Side-chain swaps in a minibinder against a Uma2 family endonuclease

The target was a Uma2 family endonuclease from Sphingomonadales, possibly a single domain of the full protein. The site lay mainly in its N-terminal part, where an exposed strand edge is flanked by loops and a short helix.

Target sequence: MATRADPYYRPITVEEFFSLTLSSDRKFELDRGVIVAMAGGTRRHAQVQGNLFVALHSRLRGSPCRPFGSDMAIKTSDSSVRYPDASVVCGVTAADDAETSFDNPMLIAEILSPTTRDNDLGTKLKEYEALASLEMILFIDPADETIRLHQRLGPDSWRIDKRLEGDIPLPSLNITLPRAEIFARD

Starting binder, an 89-residue minibinder: MYKYPPLIRFTLPEDMSEEEKEEQVENVLELLRKIVPSITEEELKEIAEFMRKNVGNQIVIFVFEDGSILIKVYDKNGKLVDELVIERN

Backbone model:
Amino acid sequence: MATRADPYYRPITVEEFFSLTLSSDRKFELDRGVIVAMAGGTRRHAQVQGNLFVALHSRLRGSPCRPFGSDMAIKTSDSSVRYPDASVVCGVTAADDAETSFDNPMLIAEILSPTTRDNDLGTKLKEYEALASLEMILFIDPADETIRLHQRLGPDSWRIDKRLEGDIPLPSLNITLPRAEIFARD
Amino acid sequence: MYKYPPLIRFTLPEDMSEEEKEEQVENVLELLRKIVPSITEEELKEIAEFMRKNVGNQIVIFVFEDGSILIKVYDKNGKLVDELVIERN
Repeated sequence: MATRADPYYRPITVEEFFSLTLSSDRKFELDRGVIVAMAGGTRRHAQVQGNLFVALHSRLRGSPCRPFGSDMAIKTSDSSVRYPDASVVCGVTAADDAETSFDNPMLIAEILSPTTRDNDLGTKLKEYEALASLEMILFIDPADETIRLHQRLGPDSWRIDKRLEGDIPLPSLNITLPRAEIFARD
Repeated sequence: MYKYPPLIRFTLPEDMSEEEKEEQVENVLELLRKIVPSITEEELKEIAEFMRKNVGNQIVIFVFEDGSILIKVYDKNGKLVDELVIERN
């Protein structure tokens, strides 16, 4: 069998990505023009994700900001699309209800797993830090109950708490998330 | 070295349950049906079996303009360890 020459297939655009994937379970991301199939999470991952969403939602009622779960696409560049475990966007109006993505989150949160940890803290982190709207990036590890918080100080500078102690301050949203609510098992 | 990146990249993690591995395999097969409309169920079965043999390795899929498919598999050290070609006539 002869070895085939280099493929001529071009990188996938964001528009092509959505055309191929929007009708599915959103088990894919776009990473610099490459479609990446994503693994599902554990029951504990899902529990912590739900806890985080409820903690955000209950505290953001009445504000101009809204939390979204893992079904909301975040366009991070002209060639990348992510589905973070949670995001917060401000200034959302009913006129935009049919839209399928945001490019302007104020907060992104990722719940880490052994299979995603290196990518979340590497490539994805760099992409998120490049989003001008983003003020806070939250990483939660359910395995050891650690929390990593990035808070923007300026266009190219961030305060990083690699092992945050206590509750989670989110000053750009004027809320605080109790650690006990995030890791609750009730 | 290829001029363009692969179309699809993924790993079936070793610690993933058999049900979760099957779900991820099915998701990739569904995507291939949309990209290569002429693909047959026999070809999809062959691709699925190939992916299941390669748990823990990085799988990359290239699709050619004629609908031919090249799948390459790399181990944790980045060494090519397996390959599958599906050709169109």

The binder's first strand paired with the target's backbone at I35 and A37, its first helix lay against target L20 and F28, and its second and third strands met the target's N-terminal tail. All structures and binding outcomes here were computed, and none was measured. Each mutant was built on and compared with the working design, the best so far, and its swaps were kept only if it did better.

The mutant combining R9M, in the first strand, with N27Q, in the first helix, was predicted to bind worse. Binder R9 had formed a salt bridge with target D31 and backbone hydrogen bonds with I35 and A37. Methionine rested on target V34 but kept only the bond to I35, while binder Q27 exchanged target K27 for R26 and the pose shifted. The lost charge pair was a plausible cost, although the two swaps could not be separated.

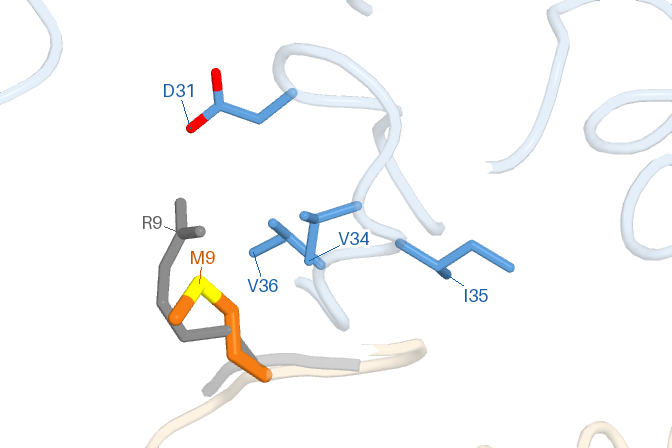
R9M beside target D31, V34, I35 and V36, with the old side chain gray, the new one orange and target residues blue. Only one of the repeated predictions is pictured each time, with dashes for its possible hydrogen bonds; the description keeps to bonds found in a majority of the models.

Bearing Q24D in its first helix, the binder was expected to bind less strongly. The glutamine had hydrogen-bonded to the backbone of target A37 and lain against A39. Aspartate gave up both for a salt bridge with target R26, which binder E23 also engaged. The new charge pairs apparently did not repay the loss.

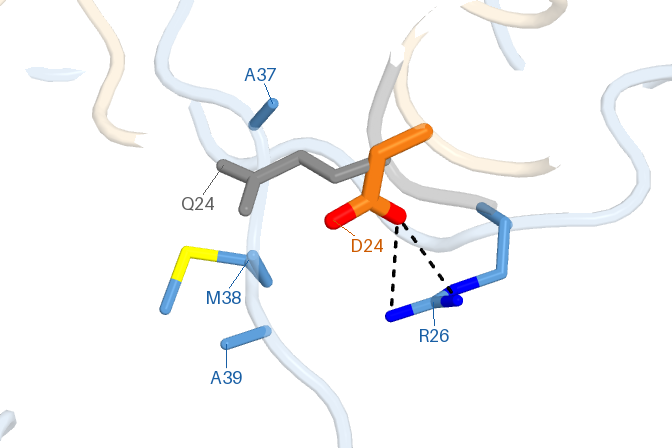
Q24D with target R26, A37, M38 and A39.

When the first strand took on L7A, predicted engagement was impaired. Alanine preserved the backbone bond to target I35 and the contact with Y9, but no longer reached I12. This suggested that the leucine's nonpolar bulk mattered in addition to the strand pairing.

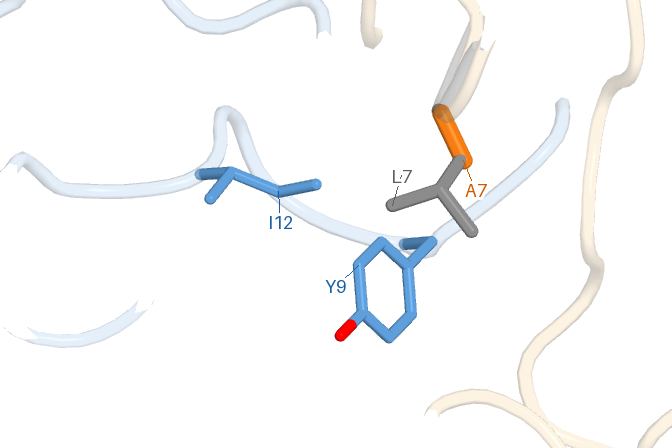
L7A with target Y9 and I12.

Adding L31M and K34E to the first helix made modelled binding weaker. Methionine retained the leucine's contacts with target F28 and I35 and added L20. Binder K34 had lain along target L20 and hydrogen-bonded to its backbone and to S23, whereas glutamate only grazed L20. Losing the lysine's reach and donor group seemed the likelier cost, though neither swap was tested alone.

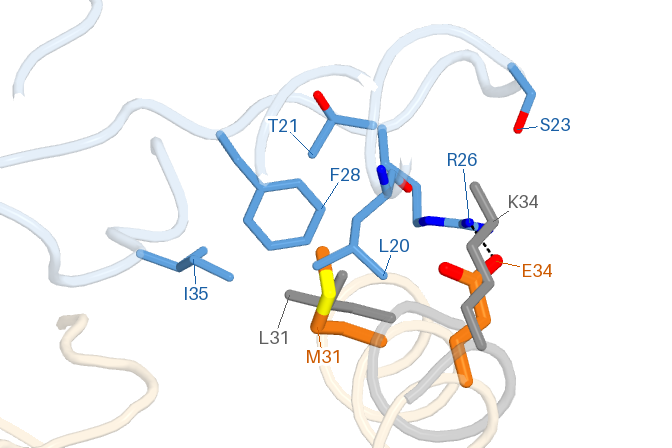
L31M and K34E with target L20, S23, F28 and I35.

Predicted affinity fell after Y2K and Y4P in the binder's N-terminal loop. Lysine lost the faint contact that binder Y2 had made with target D6. Proline lay against target P7, Y8 and Y9, where the tyrosine had rested on R10. These contacts did not reveal which swap was responsible.

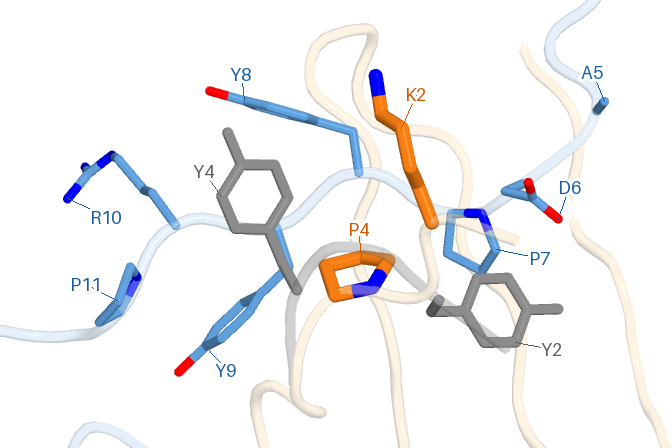
Y2K and Y4P with target D6, P7, Y8, Y9 and R10.

The mutant carrying F10R in the first strand and N27R in the first helix was predicted to bind far worse. Binder F10 had covered target A37, and N27 had touched target K27 and F28. The mutant could not be placed reliably, so its contacts were unknown. Two added positive charges near target R26 and K27, with an aromatic ring removed, offered only a tentative explanation.

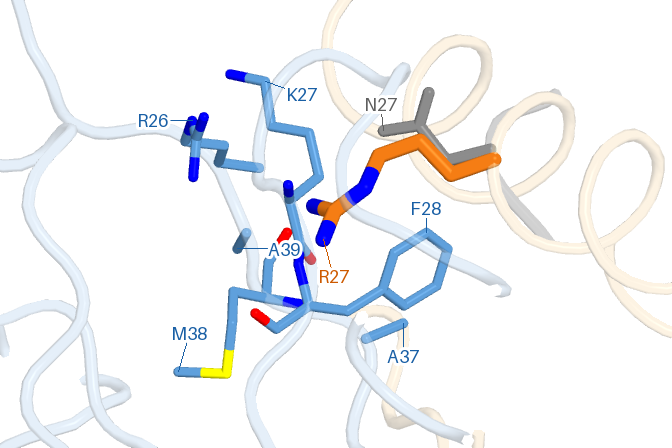
N27R, with the mutant laid onto the earlier pose, near target R26, K27 and F28.

With F64W in its second strand, the binder was expected to bind about as strongly as before. Tryptophan kept the contacts with target R4 and P7 and added a hydrogen bond to the backbone of A5. Elsewhere, the first strand gained some packing while the first helix lost some, and the changes may have cancelled. The swap was not kept.

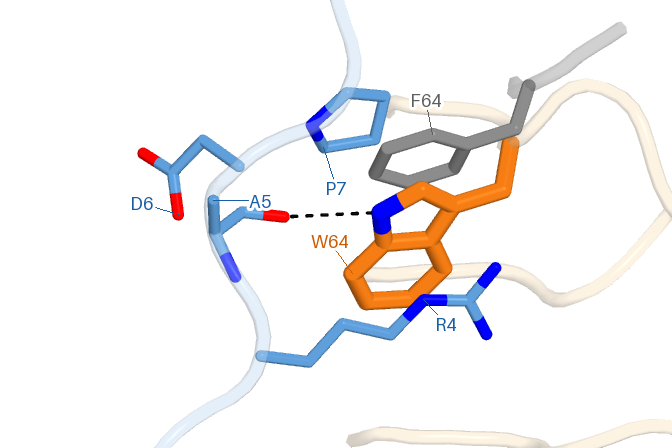
F64W with target R4, A5, D6 and P7.

Once the binder took on D66N, in the loop after that strand, its modelled engagement was impaired. Aspartate had only brushed target R4, and asparagine made no persistent contact. A loose attraction to the arginine may have been lost, but so faint a contact explained little.

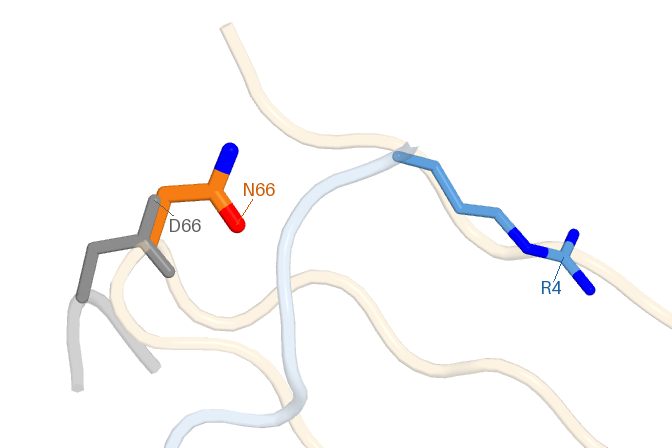
D66N with target R4.

Introducing L7E in the first strand and E20N in the first helix weakened predicted binding. Glutamate kept the backbone bond to target I35 and the contact with Y9, but exchanged I12 for V34. Asparagine met target G40 and hydrogen-bonded to the backbone of G41, which binder E20 had scarcely reached. The pose shifted, pairing binder K72 with target D6 but breaking the bridge from binder R9 to target D31. A charge in the leucine's largely nonpolar surroundings was one possible cause.

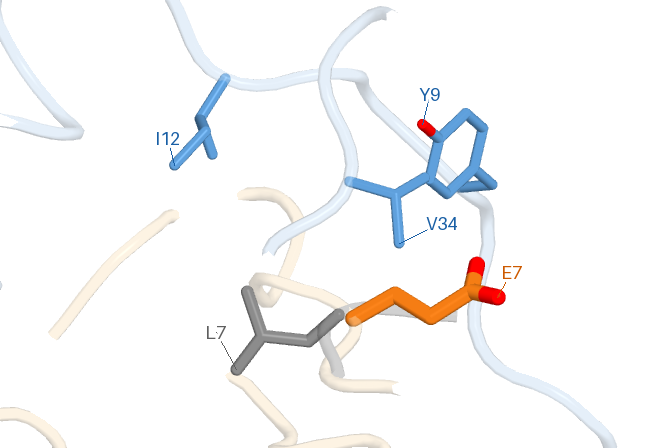
L7E with target Y9, I12 and V34.

Computed affinity was reduced after Q24E. Like aspartate, glutamate turned to target R26 and abandoned A37 and A39. Because it matches glutamine in length, the result pointed to the amide, which can donate a hydrogen bond to a backbone carbonyl as a carboxylate cannot.

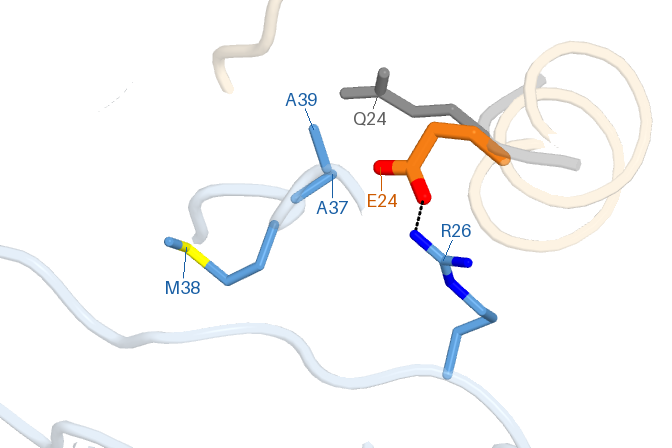
Q24E with target R26, A37, M38 and A39.

The P6I mutant, altered early in the first strand, was predicted to bind better. Proline had rested on target V34, whereas isoleucine lay against I12. The pose shifted, so that binder L7 moved from target I12 to V34, binder P5 formed a backbone hydrogen bond with target R10, and binder M16 reached target G40. Replacing the constrained proline with a branched, strand-favoring residue probably let the pairing extend. This mutant became the working design.

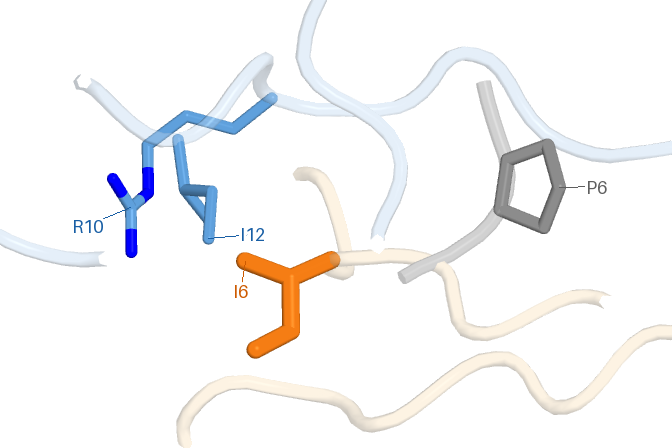
P6I, with the old binder laid onto the new pose, beside target R10 and I12.

Carrying F10Y in the first strand and K72H in the third, the binder was expected to bind less strongly. Tyrosine covered target A37 as phenylalanine had. Binder K72, however, had formed a salt bridge with target D6 and hydrogen bonds to the backbone of R4 and A5, and the shorter, mostly neutral histidine kept none of these. That loss was the more evident explanation, although F10Y could not be excluded.

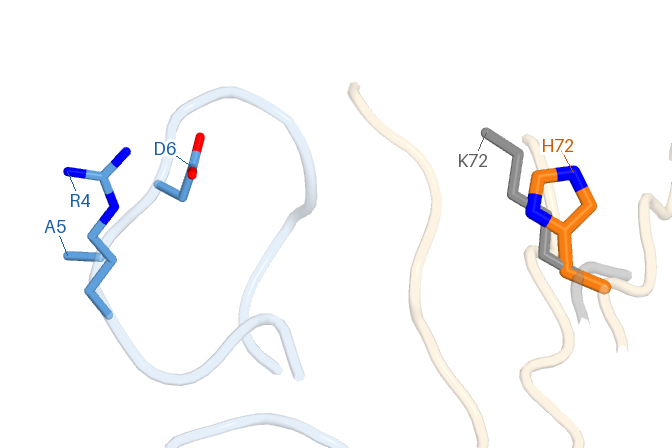
K72H with target R4, A5 and D6.

When the second strand took on F62H, predicted engagement was severely impaired. Phenylalanine had lain against target D6 and P7, while histidine only hydrogen-bonded to D6. Binder Y4 also lost target Y8 and Y9, and binder P5 lost its backbone bond to R10, despite some new contacts elsewhere. The nonpolar ring may have held the target's tail in position for those neighboring interactions.

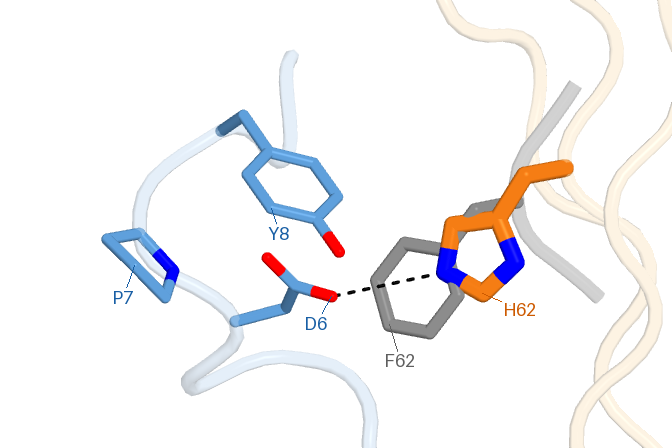
F62H with target D6, P7 and Y8.

Adding L7V and N27W made modelled binding weaker. Valine retained the leucine's strand pairing and its contacts with target Y9 and V34. In the first helix, tryptophan kept the asparagine's contact with target F28 and added K27. With no partner lost, the contacts left the decline unexplained.

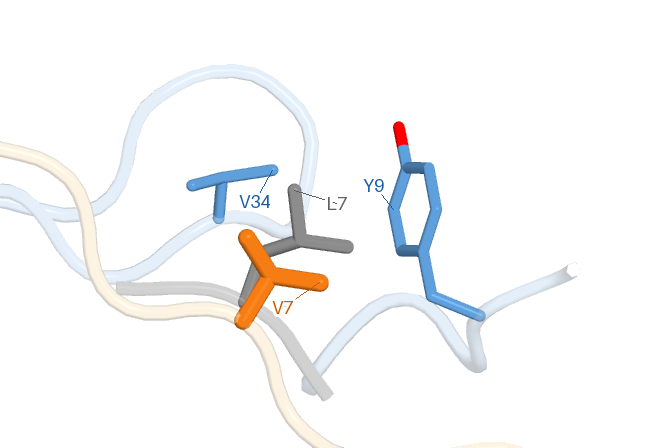
L7V with target Y9 and V34.

Predicted affinity dropped after L31I in the first helix. Leucine had spanned target F28 and I35, whereas isoleucine touched F28 and L20, and binder K72 lost its bond to the backbone of target R4. Since the two side chains are isomers, shape probably mattered, with branching near the backbone leaving target I35 out of reach.

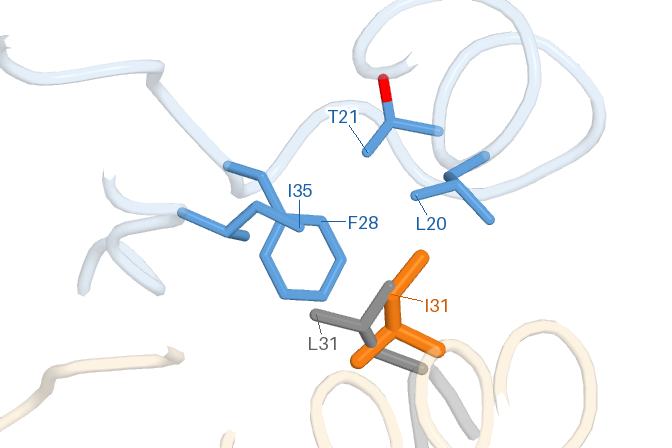
L31I with target L20, F28 and I35.

The mutant with P13W and D15E, both in the loop after the first strand, was predicted to bind better. Proline had touched target A39 and T115, while tryptophan lay on T115 alone. Glutamate lost the aspartate's marginal contacts with target P114 and T115. Binder M16 moved from target G40 to A39, and binder N27 gained a hydrogen bond to target R26, though binder I8 and Q24 lost some packing. The broad indole or a resettled loop may have helped, but neither swap could be credited alone. Both entered the working design.

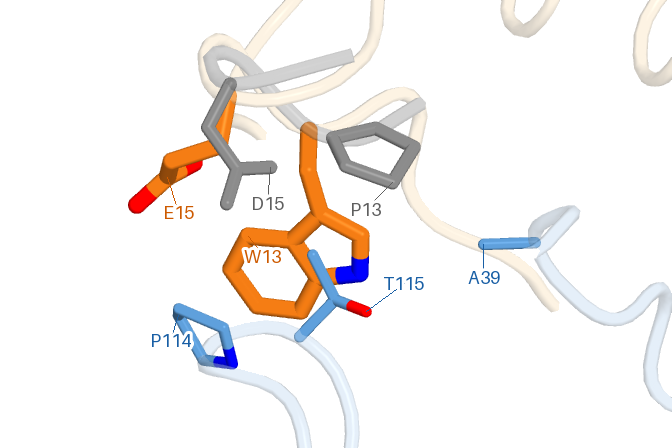
P13W and D15E with target A39, P114 and T115.

Bearing M1S at its N-terminus, the binder was expected to bind with much the same strength. Neither residue held a lasting contact with the target. The pose shifted and binder I8 met target I35, while binder F62 and Y74 met D6, without evident benefit. The swap was not kept.

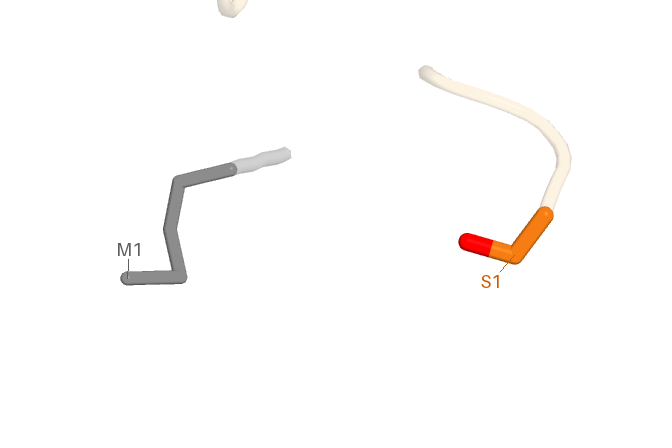
M1S, with the old binder laid onto the new pose and no target residue near enough to be drawn.

When the binder took on the loop swaps Y4P and S38E, its predicted engagement was preserved. Proline kept the tyrosine's contacts with target Y9 and R10 but lost Y8, and position 38 stayed clear of the target. Proline therefore seemed tolerable here, although its earlier decline alongside Y2K had occurred in a different background. Neither swap was kept.

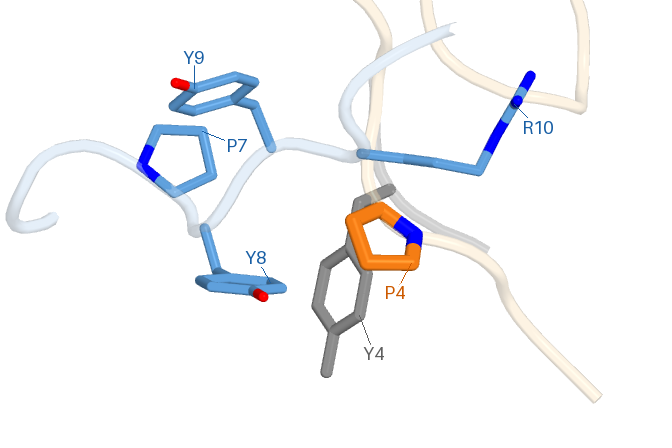
Y4P with target P7, Y8, Y9 and R10.

The best design overall carried P6I, P13W and D15E. It was predicted to bind far better than the starting binder, and its interface was modelled with confidence.

Final binder: MYKYPILIRFTLWEEMSEEEKEEQVENVLELLRKIVPSITEEELKEIAEFMRKNVGNQIVIFVFEDGSILIKVYDKNGKLVDELVIERN

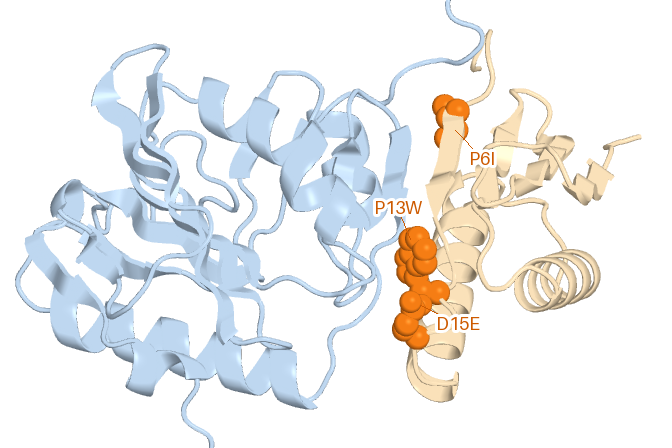
The final complex, with the target pale blue, the binder pale orange and the side chains that differ from the start as orange spheres.

For this target, the predictions favored a binder strand paired with the backbone of target R10, I35 and A37. Along it, they favored isoleucine over proline at position 6 against target I12, and leucine at 7 against Y9 and V34. Arginine at 9, facing target D31, and phenylalanine at 10, over A37, also carried the interface, though they were only varied alongside other swaps. In the following loop, tryptophan at 13 against target T115 was favored together with glutamate at 15.

In the binder's first helix, the predictions favored a neutral amide at 24 for the backbone of target A37 and leucine at 31 for F28 and I35. Less certainly, they supported asparagine at 27 beside target R26 and lysine at 34 along L20. Toward the target's tail, they favored phenylalanine at 62, aspartate at 66 and probably lysine at 72. They argued against acids at 24, alanine at 7, isoleucine at 31, and above all histidine at 62 or paired arginines at 10 and 27. Gaining a salt bridge or hydrogen bond did not improve predicted binding where it displaced a backbone bond or nonpolar packing.